Engineer: The target is a Rotaria protein containing a CCZ1/INTU/HSP4 first Longin domain: MTSTNERIPSSIYLIDFFIYCPLLCEKEGQEERKILYYYPSDINLDRQIRTIGYCEGLVQFTETFGFDDPCETVHFQKTRLLFHKIENDICIAMTLHIPVIERKKDDKLITDYLDENINDRIMLPILKMSYRYFILQHGTMSTIIQQGGIEELRNVLKQYFDKANSMGSQPQKTQSI

The starting minibinder has 63 residues: MSEAEELYEKILERYEEKLEEAEEEGNAALVQAYSMAIFMHKDVYASYGGDNEEVLAVYRELA

Backbone model:
């Protein structure tokens, strides 16, 4: 156990990992159809839909305003969203928790953010690589849809990524809702 | 060793070094990410070995 006077990074950890296709939602009220895969699966459906809608808007925003390179990371105060377009209209993404450190100095509470560029340089290539390994094992998602339909793709993604994500699991830090 | 086996081992060693570094830093996201990468890397090689040109091409890029 560390003392209360030391800088203690709580941990950078994975909040979610998801794959979605906006084109699967053809009319209002069908937003859940965009979801091809969502980890962890126990996040309630309304949150999944909200997260995917937010990511979809960011992807669309970055494409509309013509950044020099594709924008694939967005930094928020306590989270970092990484996303990558992998096949026509299919996106893979993850959200990371970025802890802050609060300490007392001269009767003031000072908030320090972990100064890590690690997320942009390391985690995004790993996200992209997870797709590369997937297609080596299963072929492209488009091909799976052509041969077995969208539900077959959802089943293949669940089998594959549930295994991959569970192999990477560590005991999660307890967080209040 | 074949080229594929050499590249497989080189990539695996790199992931394992990075995993160890992440563990020392207490970076749970990287521990999970590199553990996932190691799993997927081994799974592909177990399925296809060194005789699949698509696997070999990916390994050349990753190396």
């Amino acid at each position: 156990m560390t003392s209360t006077n030391e800088r203690i990074p709580s941990s950078i950890y994975l909040i979610d990992f998801f794959i979605y296709c906006p084109l699967l939602c053809e009319k209002e009220g069908q937003e859940e159809r965009k979801i091809l895969y969502y980890y962890p699966s126990d996040i309630n459906l309304d949150r999944q839909i909200r997260t995917i809608g937010y990511c979809e808007g960011l992807v669309q925003f970055t494409e509309t305003f013509g950044f020099d390179d594709p924008c694939e990371t967005v930094h928020f105060q306590k989270t970092r969203l990484l996303f990558h377009k992998i096949e026509n209209d299919i996106c893979i993404a993850m959200t990371l928790h970025i802890p802050v450190i609060e300490r007392k100095k001269d009767d003031k509470l000072i908030t320090d953010y972990l100064d890590e560029n690690i997320n942009d340089r390391i985690m995004l290539p790993i996200l992209k690589m997870s797709y590369r390994y997937f297609i080596l094992q299963h072929g492209t998602m488009s091909t799976i849809i052509q041969q077995g339909g969208i539900e077959e793709l959802r089943n293949v993604l669940k089998q594959y990524f549930d295994k991959a994500n569970s192999m990477g699991s560590q005991p999660q830090k307890t967080q209040s809702i | 060793m074949s080229e594929a086996e050499e590249l497989y081992e080189k990539i695996l060693e790199r992931y394992e070094e990075k995993l160890e570094e992440a563990e020392e830093e207490g970076n749970a996201a990287l521990v999970q990410a590199y553990s996932m990468a190691i799993f997927m890397h081994k799974d592909v090689y177990a399925s296809y070995g060194g005789d699949n040109e698509e696997v070999l091409a990916v390994y050349r890029e990753l190396a």

Where do they meet?

Analyst: The binder's second helix lies along a largely hydrophobic target surface, running from I12, I122 and M123 past A164 to Y133 and Q137. Its first and third helices add contacts around target M129, R132 and L136. All structures and outcomes here are computed, not measured.

Engineer: What about binder mutations L to E at position 30 and V to S at position 31?

Analyst: In the second helix, L30 rests against target I122 and M123, while V31 has no lasting contact. The modelled interface deteriorates, so the start remains the working design. E30 keeps only I122; charge probably suits this greasy patch poorly, though S31 may contribute.

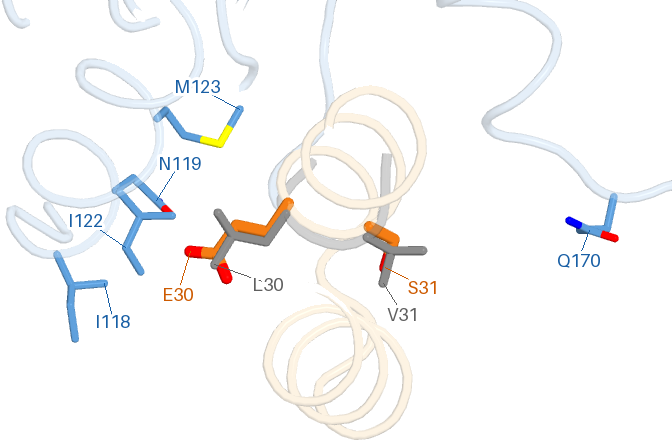
Binder L to E at position 30 and V to S at position 31 (old gray, new orange), near target I122 and M123 (blue). Dashes in these pictures mark polar contacts in a single prediction; a bond that most other predictions lack is treated as absent in the text.

Engineer: And Q to H at position 32, with L to E at position 62?

Analyst: Q32 touches target L14 and G168 and hydrogen-bonds to the N165 backbone; third-helix L62 meets target M129. This is a far better predicted binder and becomes the working design. H32 retains those neighbors, bonds to N165 and adds target Y39, while E62 still meets M129. The ring plausibly fills the site more fully, but neither mutation is isolated.

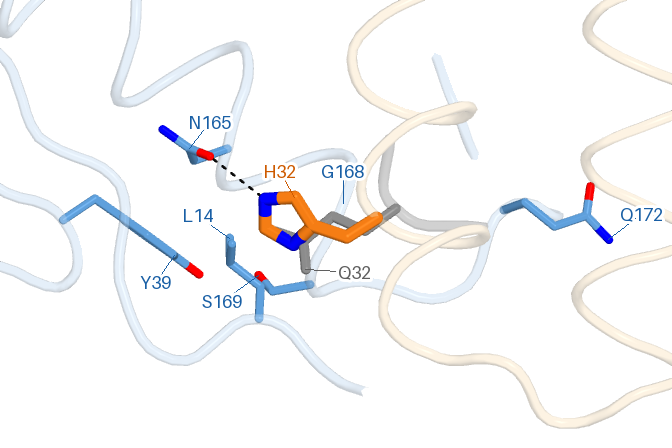
Q to H at position 32, with target L14, Y39, N165 and G168.

Engineer: L to F at position 30, with Y to F at position 48?

Analyst: L30 covers target I122 and M123, and Y48 hydrogen-bonds to the target's L136 backbone. Predicted binding is about level, and neither is kept. F30 adds target N119; F48, lacking the hydroxyl, trades its bond for packing against target L136 and Q137.

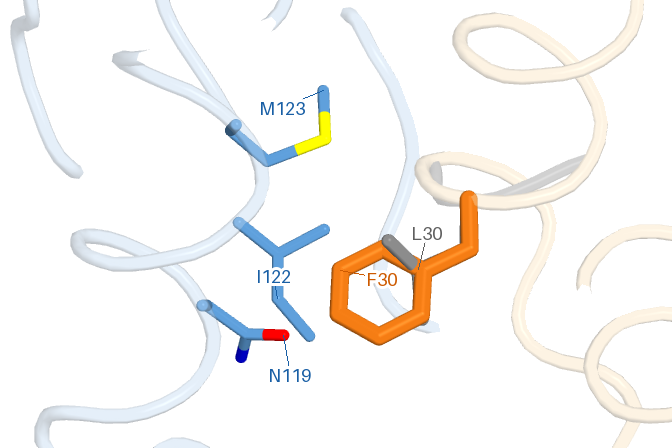
L to F at position 30, with target N119, I122 and M123.

Engineer: A to G at position 33, with S to K at position 47?

Analyst: A33 sits against target M123 and I126; S47 hydrogen-bonds to target Q137. The pair is predicted to boost binding and is carried forward. G33 only grazes its neighbors, K47 bonds to the Q137 backbone, and binder H41 and V58 gain packing against target Y133 and R132, respectively. The helix may settle differently, but the cause is unclear.

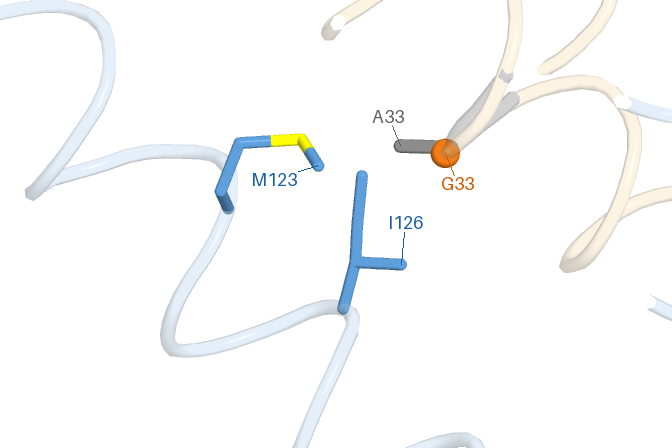
A to G at position 33, with target M123 and I126.

Engineer: A to W at position 28, with G to V at position 33?

Analyst: A28 touches target Y13 and bonds through its backbone to S11 and I12; G33 skims target M123 and I126. The modelled interface holds steady, and the working design stands. W28 loses the S11 bond, while V33 contacts target M94, M123 and I126, possibly compensating.

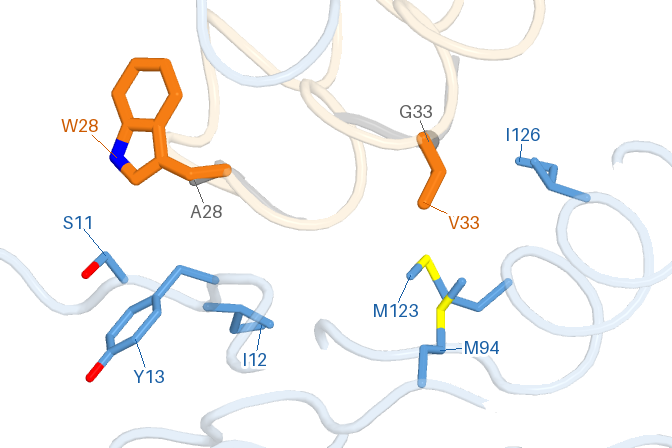
A to W at position 28 and G to V at position 33, with target I12, Y13, M94 and M123.

Engineer: I to S at position 11, with Y to V at position 34?

Analyst: First-helix I11 brushes target Y133, and Y34 covers target I122 and I126. The result is a poorer predicted binder and is dropped. Binder S11 makes no stable contact, and V34 seems too short to cover the isoleucines. Serine might also loosen the binder's own fold.

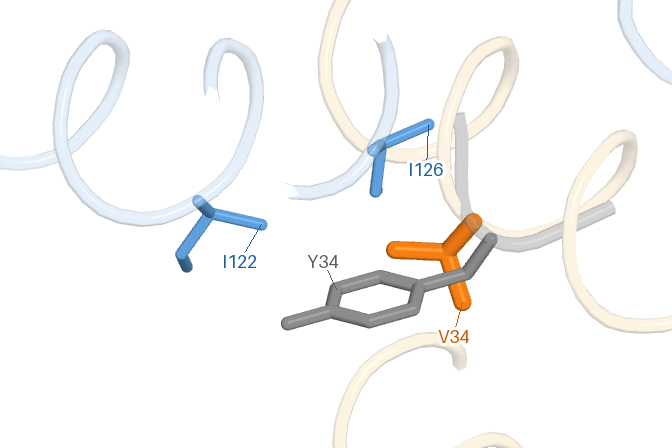
Y to V at position 34, with target I122 and I126.

Engineer: What does M to I at position 40 do alone?

Analyst: M40 lies among target S130, Y133, Y160 and A164. The mutation is predicted to diminish binding, so methionine stays. I40 keeps those partners and adds target M129, but contacts elsewhere shift, with binder S35 leaving target M167. Branching near the backbone may disturb the helix's seating.

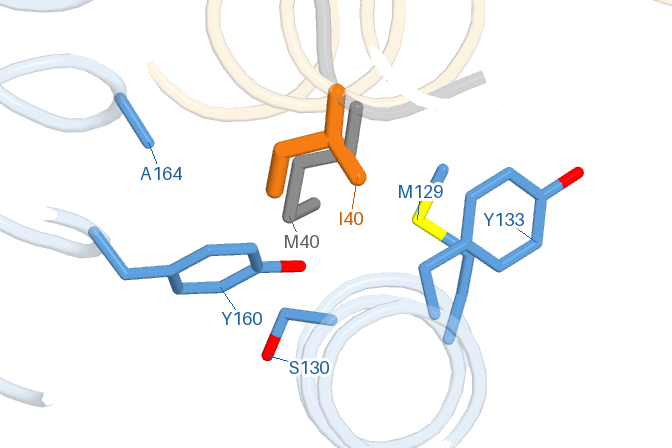
M to I at position 40, with target M129, Y133 and Y160.

Engineer: Y to F at position 15, with M to I at position 36?

Analyst: Y15 grazes target M129 and Y133; M36 reaches target F17, A164 and N165. The modelled interface deteriorates, and both are discarded. F15 settles against M129, but I36 loses F17. Methionine's reach may matter, though either mutation could be responsible.

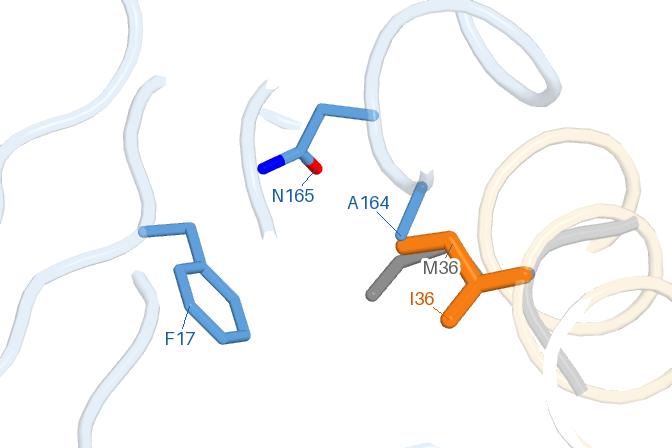
M to I at position 36, with target F17, A164 and N165.

Engineer: And A to L at position 37?

Analyst: A37 hardly reaches target Y133. The modelled interface improves, and leucine joins the working design. L37 contacts target I126, M129 and Y133, and binder Y15 regains a hydrogen bond to Y133. Leucine probably fills hydrophobic space that alanine leaves empty.

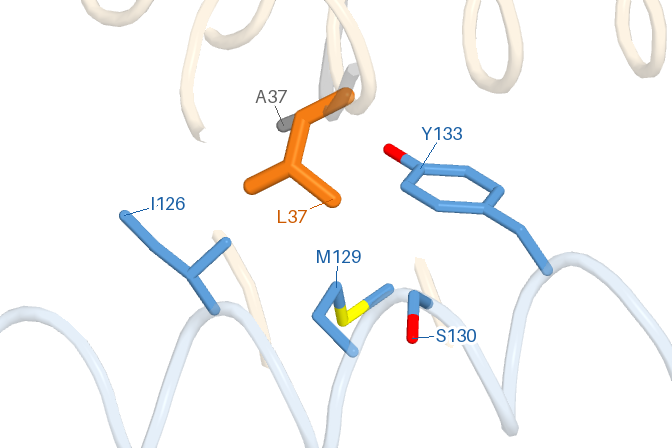
A to L at position 37, with target I126, M129 and Y133.

Engineer: N to S at position 27, with M to I at position 40?

Analyst: Loop residue N27 touches target I12 and hydrogen-bonds to N119; M40 now meets target S130, Y133, Y160 and F161. This poorer predicted binder is set aside. S27 loses the bond, and I40 exchanges S130 and F161 for target A164. Isoleucine again looks ill-fitting, although serine may share the cost.

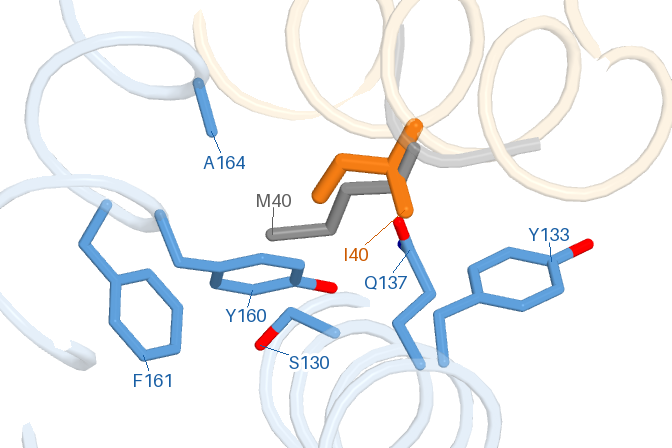
M to I at position 40, with target S130, Y133, Y160 and F161.

Engineer: L to M at position 30, with K to G at position 47?

Analyst: L30 contacts target I122 and M123; K47 bonds to the target's Q137 backbone. Predicted binding hardly moves, so neither is adopted. M30 meets target N119 and I122, while G47 loses contact, suggesting the lysine's bond is dispensable.

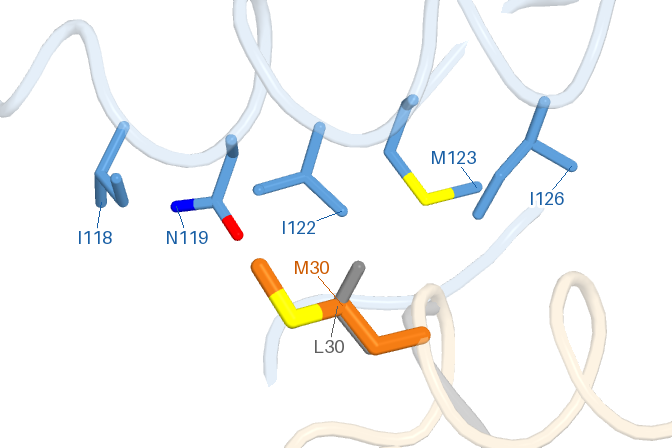
L to M at position 30, with target N119, I122 and M123.

Engineer: V to R at position 31, with E to S at position 61?

Analyst: V31 skims target G168, and E61 forms a salt bridge with target R132. The design is a comparable predicted binder and is not retained. R31 remains peripheral, and S61 hydrogen-bonds to R132, perhaps standing in for the charge pair.

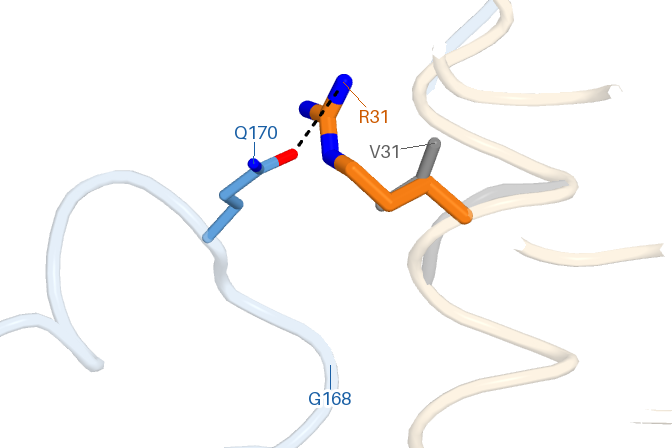
V to R at position 31, with target G168 and Q170.

Engineer: V to L at position 44, with K to Y at position 47?

Analyst: V44 rests on target Y133 and L136, while K47 bonds to target Q137. Modelled binding is much the same, leaving the working design in place. L44 adds packing against Q137, which Y47 only brushes; gain and loss may cancel.

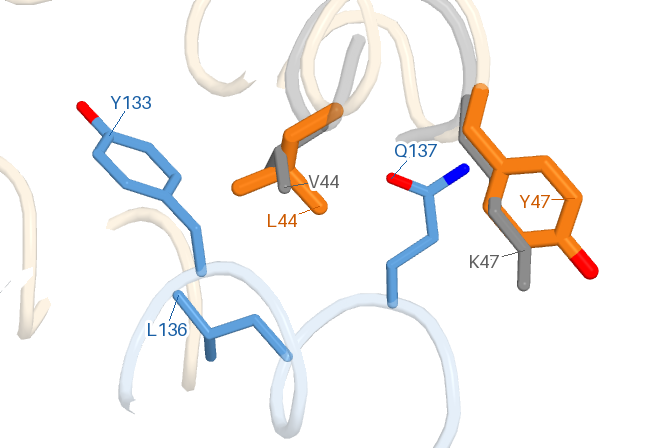
V to L at position 44 and K to Y at position 47, with target Y133, L136 and Q137.

Engineer: L to M at position 37, with D to E at position 43?

Analyst: L37 touches target I126, M129 and Y133; D43 hydrogen-bonds to target Q137. Little change in binding is predicted, and neither is kept. M37 holds leucine's partners and adds target S130, apparently filling the same space. E43 loses the bond.

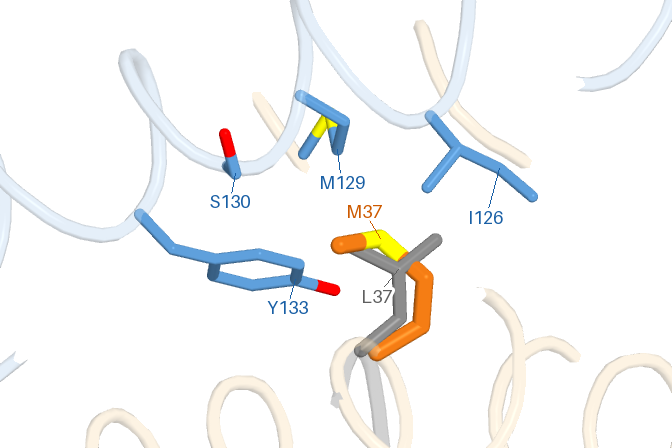
L to M at position 37, with target I126, M129, S130 and Y133.

Engineer: L to V at position 19, with K to R at position 42?

Analyst: Neither original residue steadily contacts the target. The modelled interface is essentially unchanged, and the working design stays. The replacements also make no lasting contact, which probably explains it.

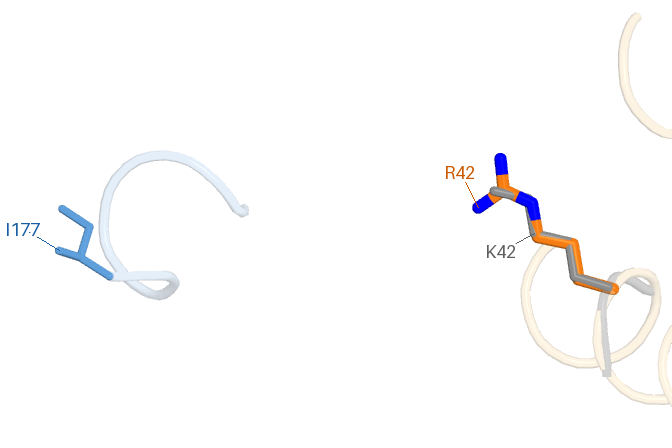
K to R at position 42, with target I177.

Engineer: What about L to F at position 30 alone?

Analyst: L30 still lies against target I122 and M123. Predicted binding stays level, so leucine remains. F30 adds target N119, but binder N27 loses its hydrogen bond there, possibly an even trade.

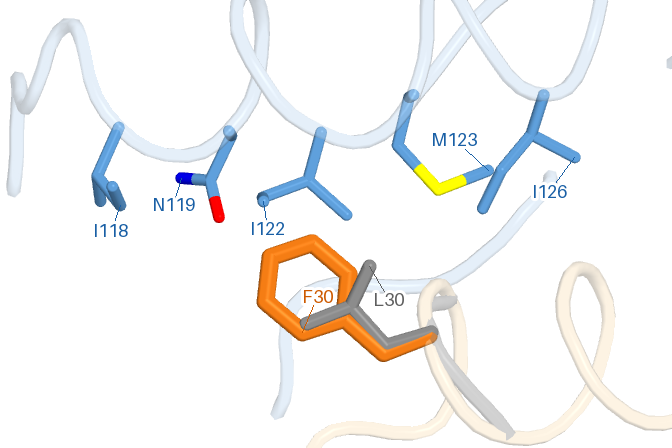
L to F at position 30, with target N119, I122 and M123.

Engineer: M to G at position 40, with V to L at position 55?

Analyst: M40 contacts target S130, Y133, Y160 and F161; V55 touches target L136. This is a similar predicted binder and is not adopted. Both replacements make only glancing contact, while binder M36 picks up target F161 and binder F39 gains target Y160. These neighbors may compensate for the missing side chain.

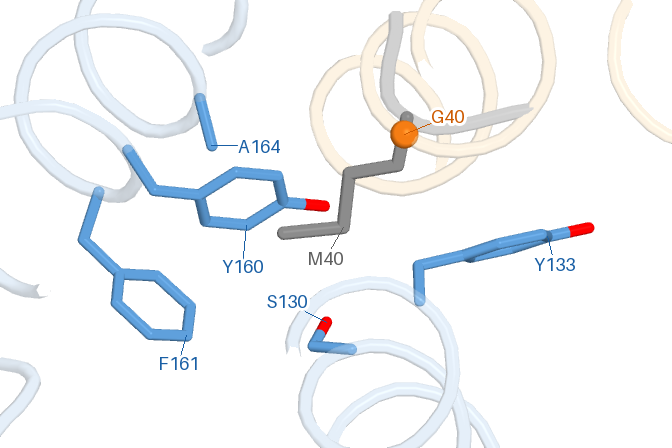
M to G at position 40, with target Y133, Y160 and F161.

Engineer: Which design is best overall?

Analyst: The one carrying H32, G33, L37, K47 and E62, a far better predicted binder than the start, with a confidently modelled interface: MSEAEELYEKILERYEEKLEEAEEEGNAALVHGYSMLIFMHKDVYAKYGGDNEEVLAVYREEA

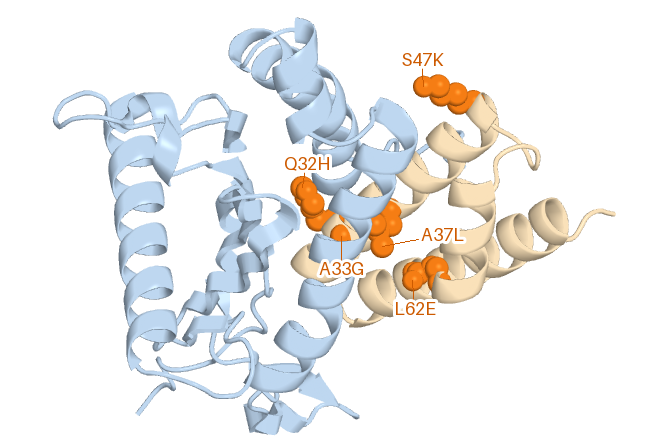
The final complex, with the target pale blue, the binder pale orange and mutated side chains as orange spheres.

Engineer: What does this target want from a binder?

Analyst: The predictions favor a hydrophobic face on the second helix. The clearest evidence is for leucine at binder position 37, against target I126, M129 and Y133, where methionine also appears acceptable. Position 30 accepts leucine, phenylalanine or methionine near target I122. From paired mutations, and so less certainly, they favor histidine at 32 beside target Y39 and N165, tyrosine at 34 over the target's isoleucines, methionine at 36 reaching target F17, and asparagine at 27 bonding to target N119.

The polar contacts from binder positions 43, 47 and 61 look replaceable. The predictions disfavor isoleucine at 40, although glycine there is tolerated alongside L55. More tentatively, they argue against negative charge at 30, valine at 34 and isoleucine at 36.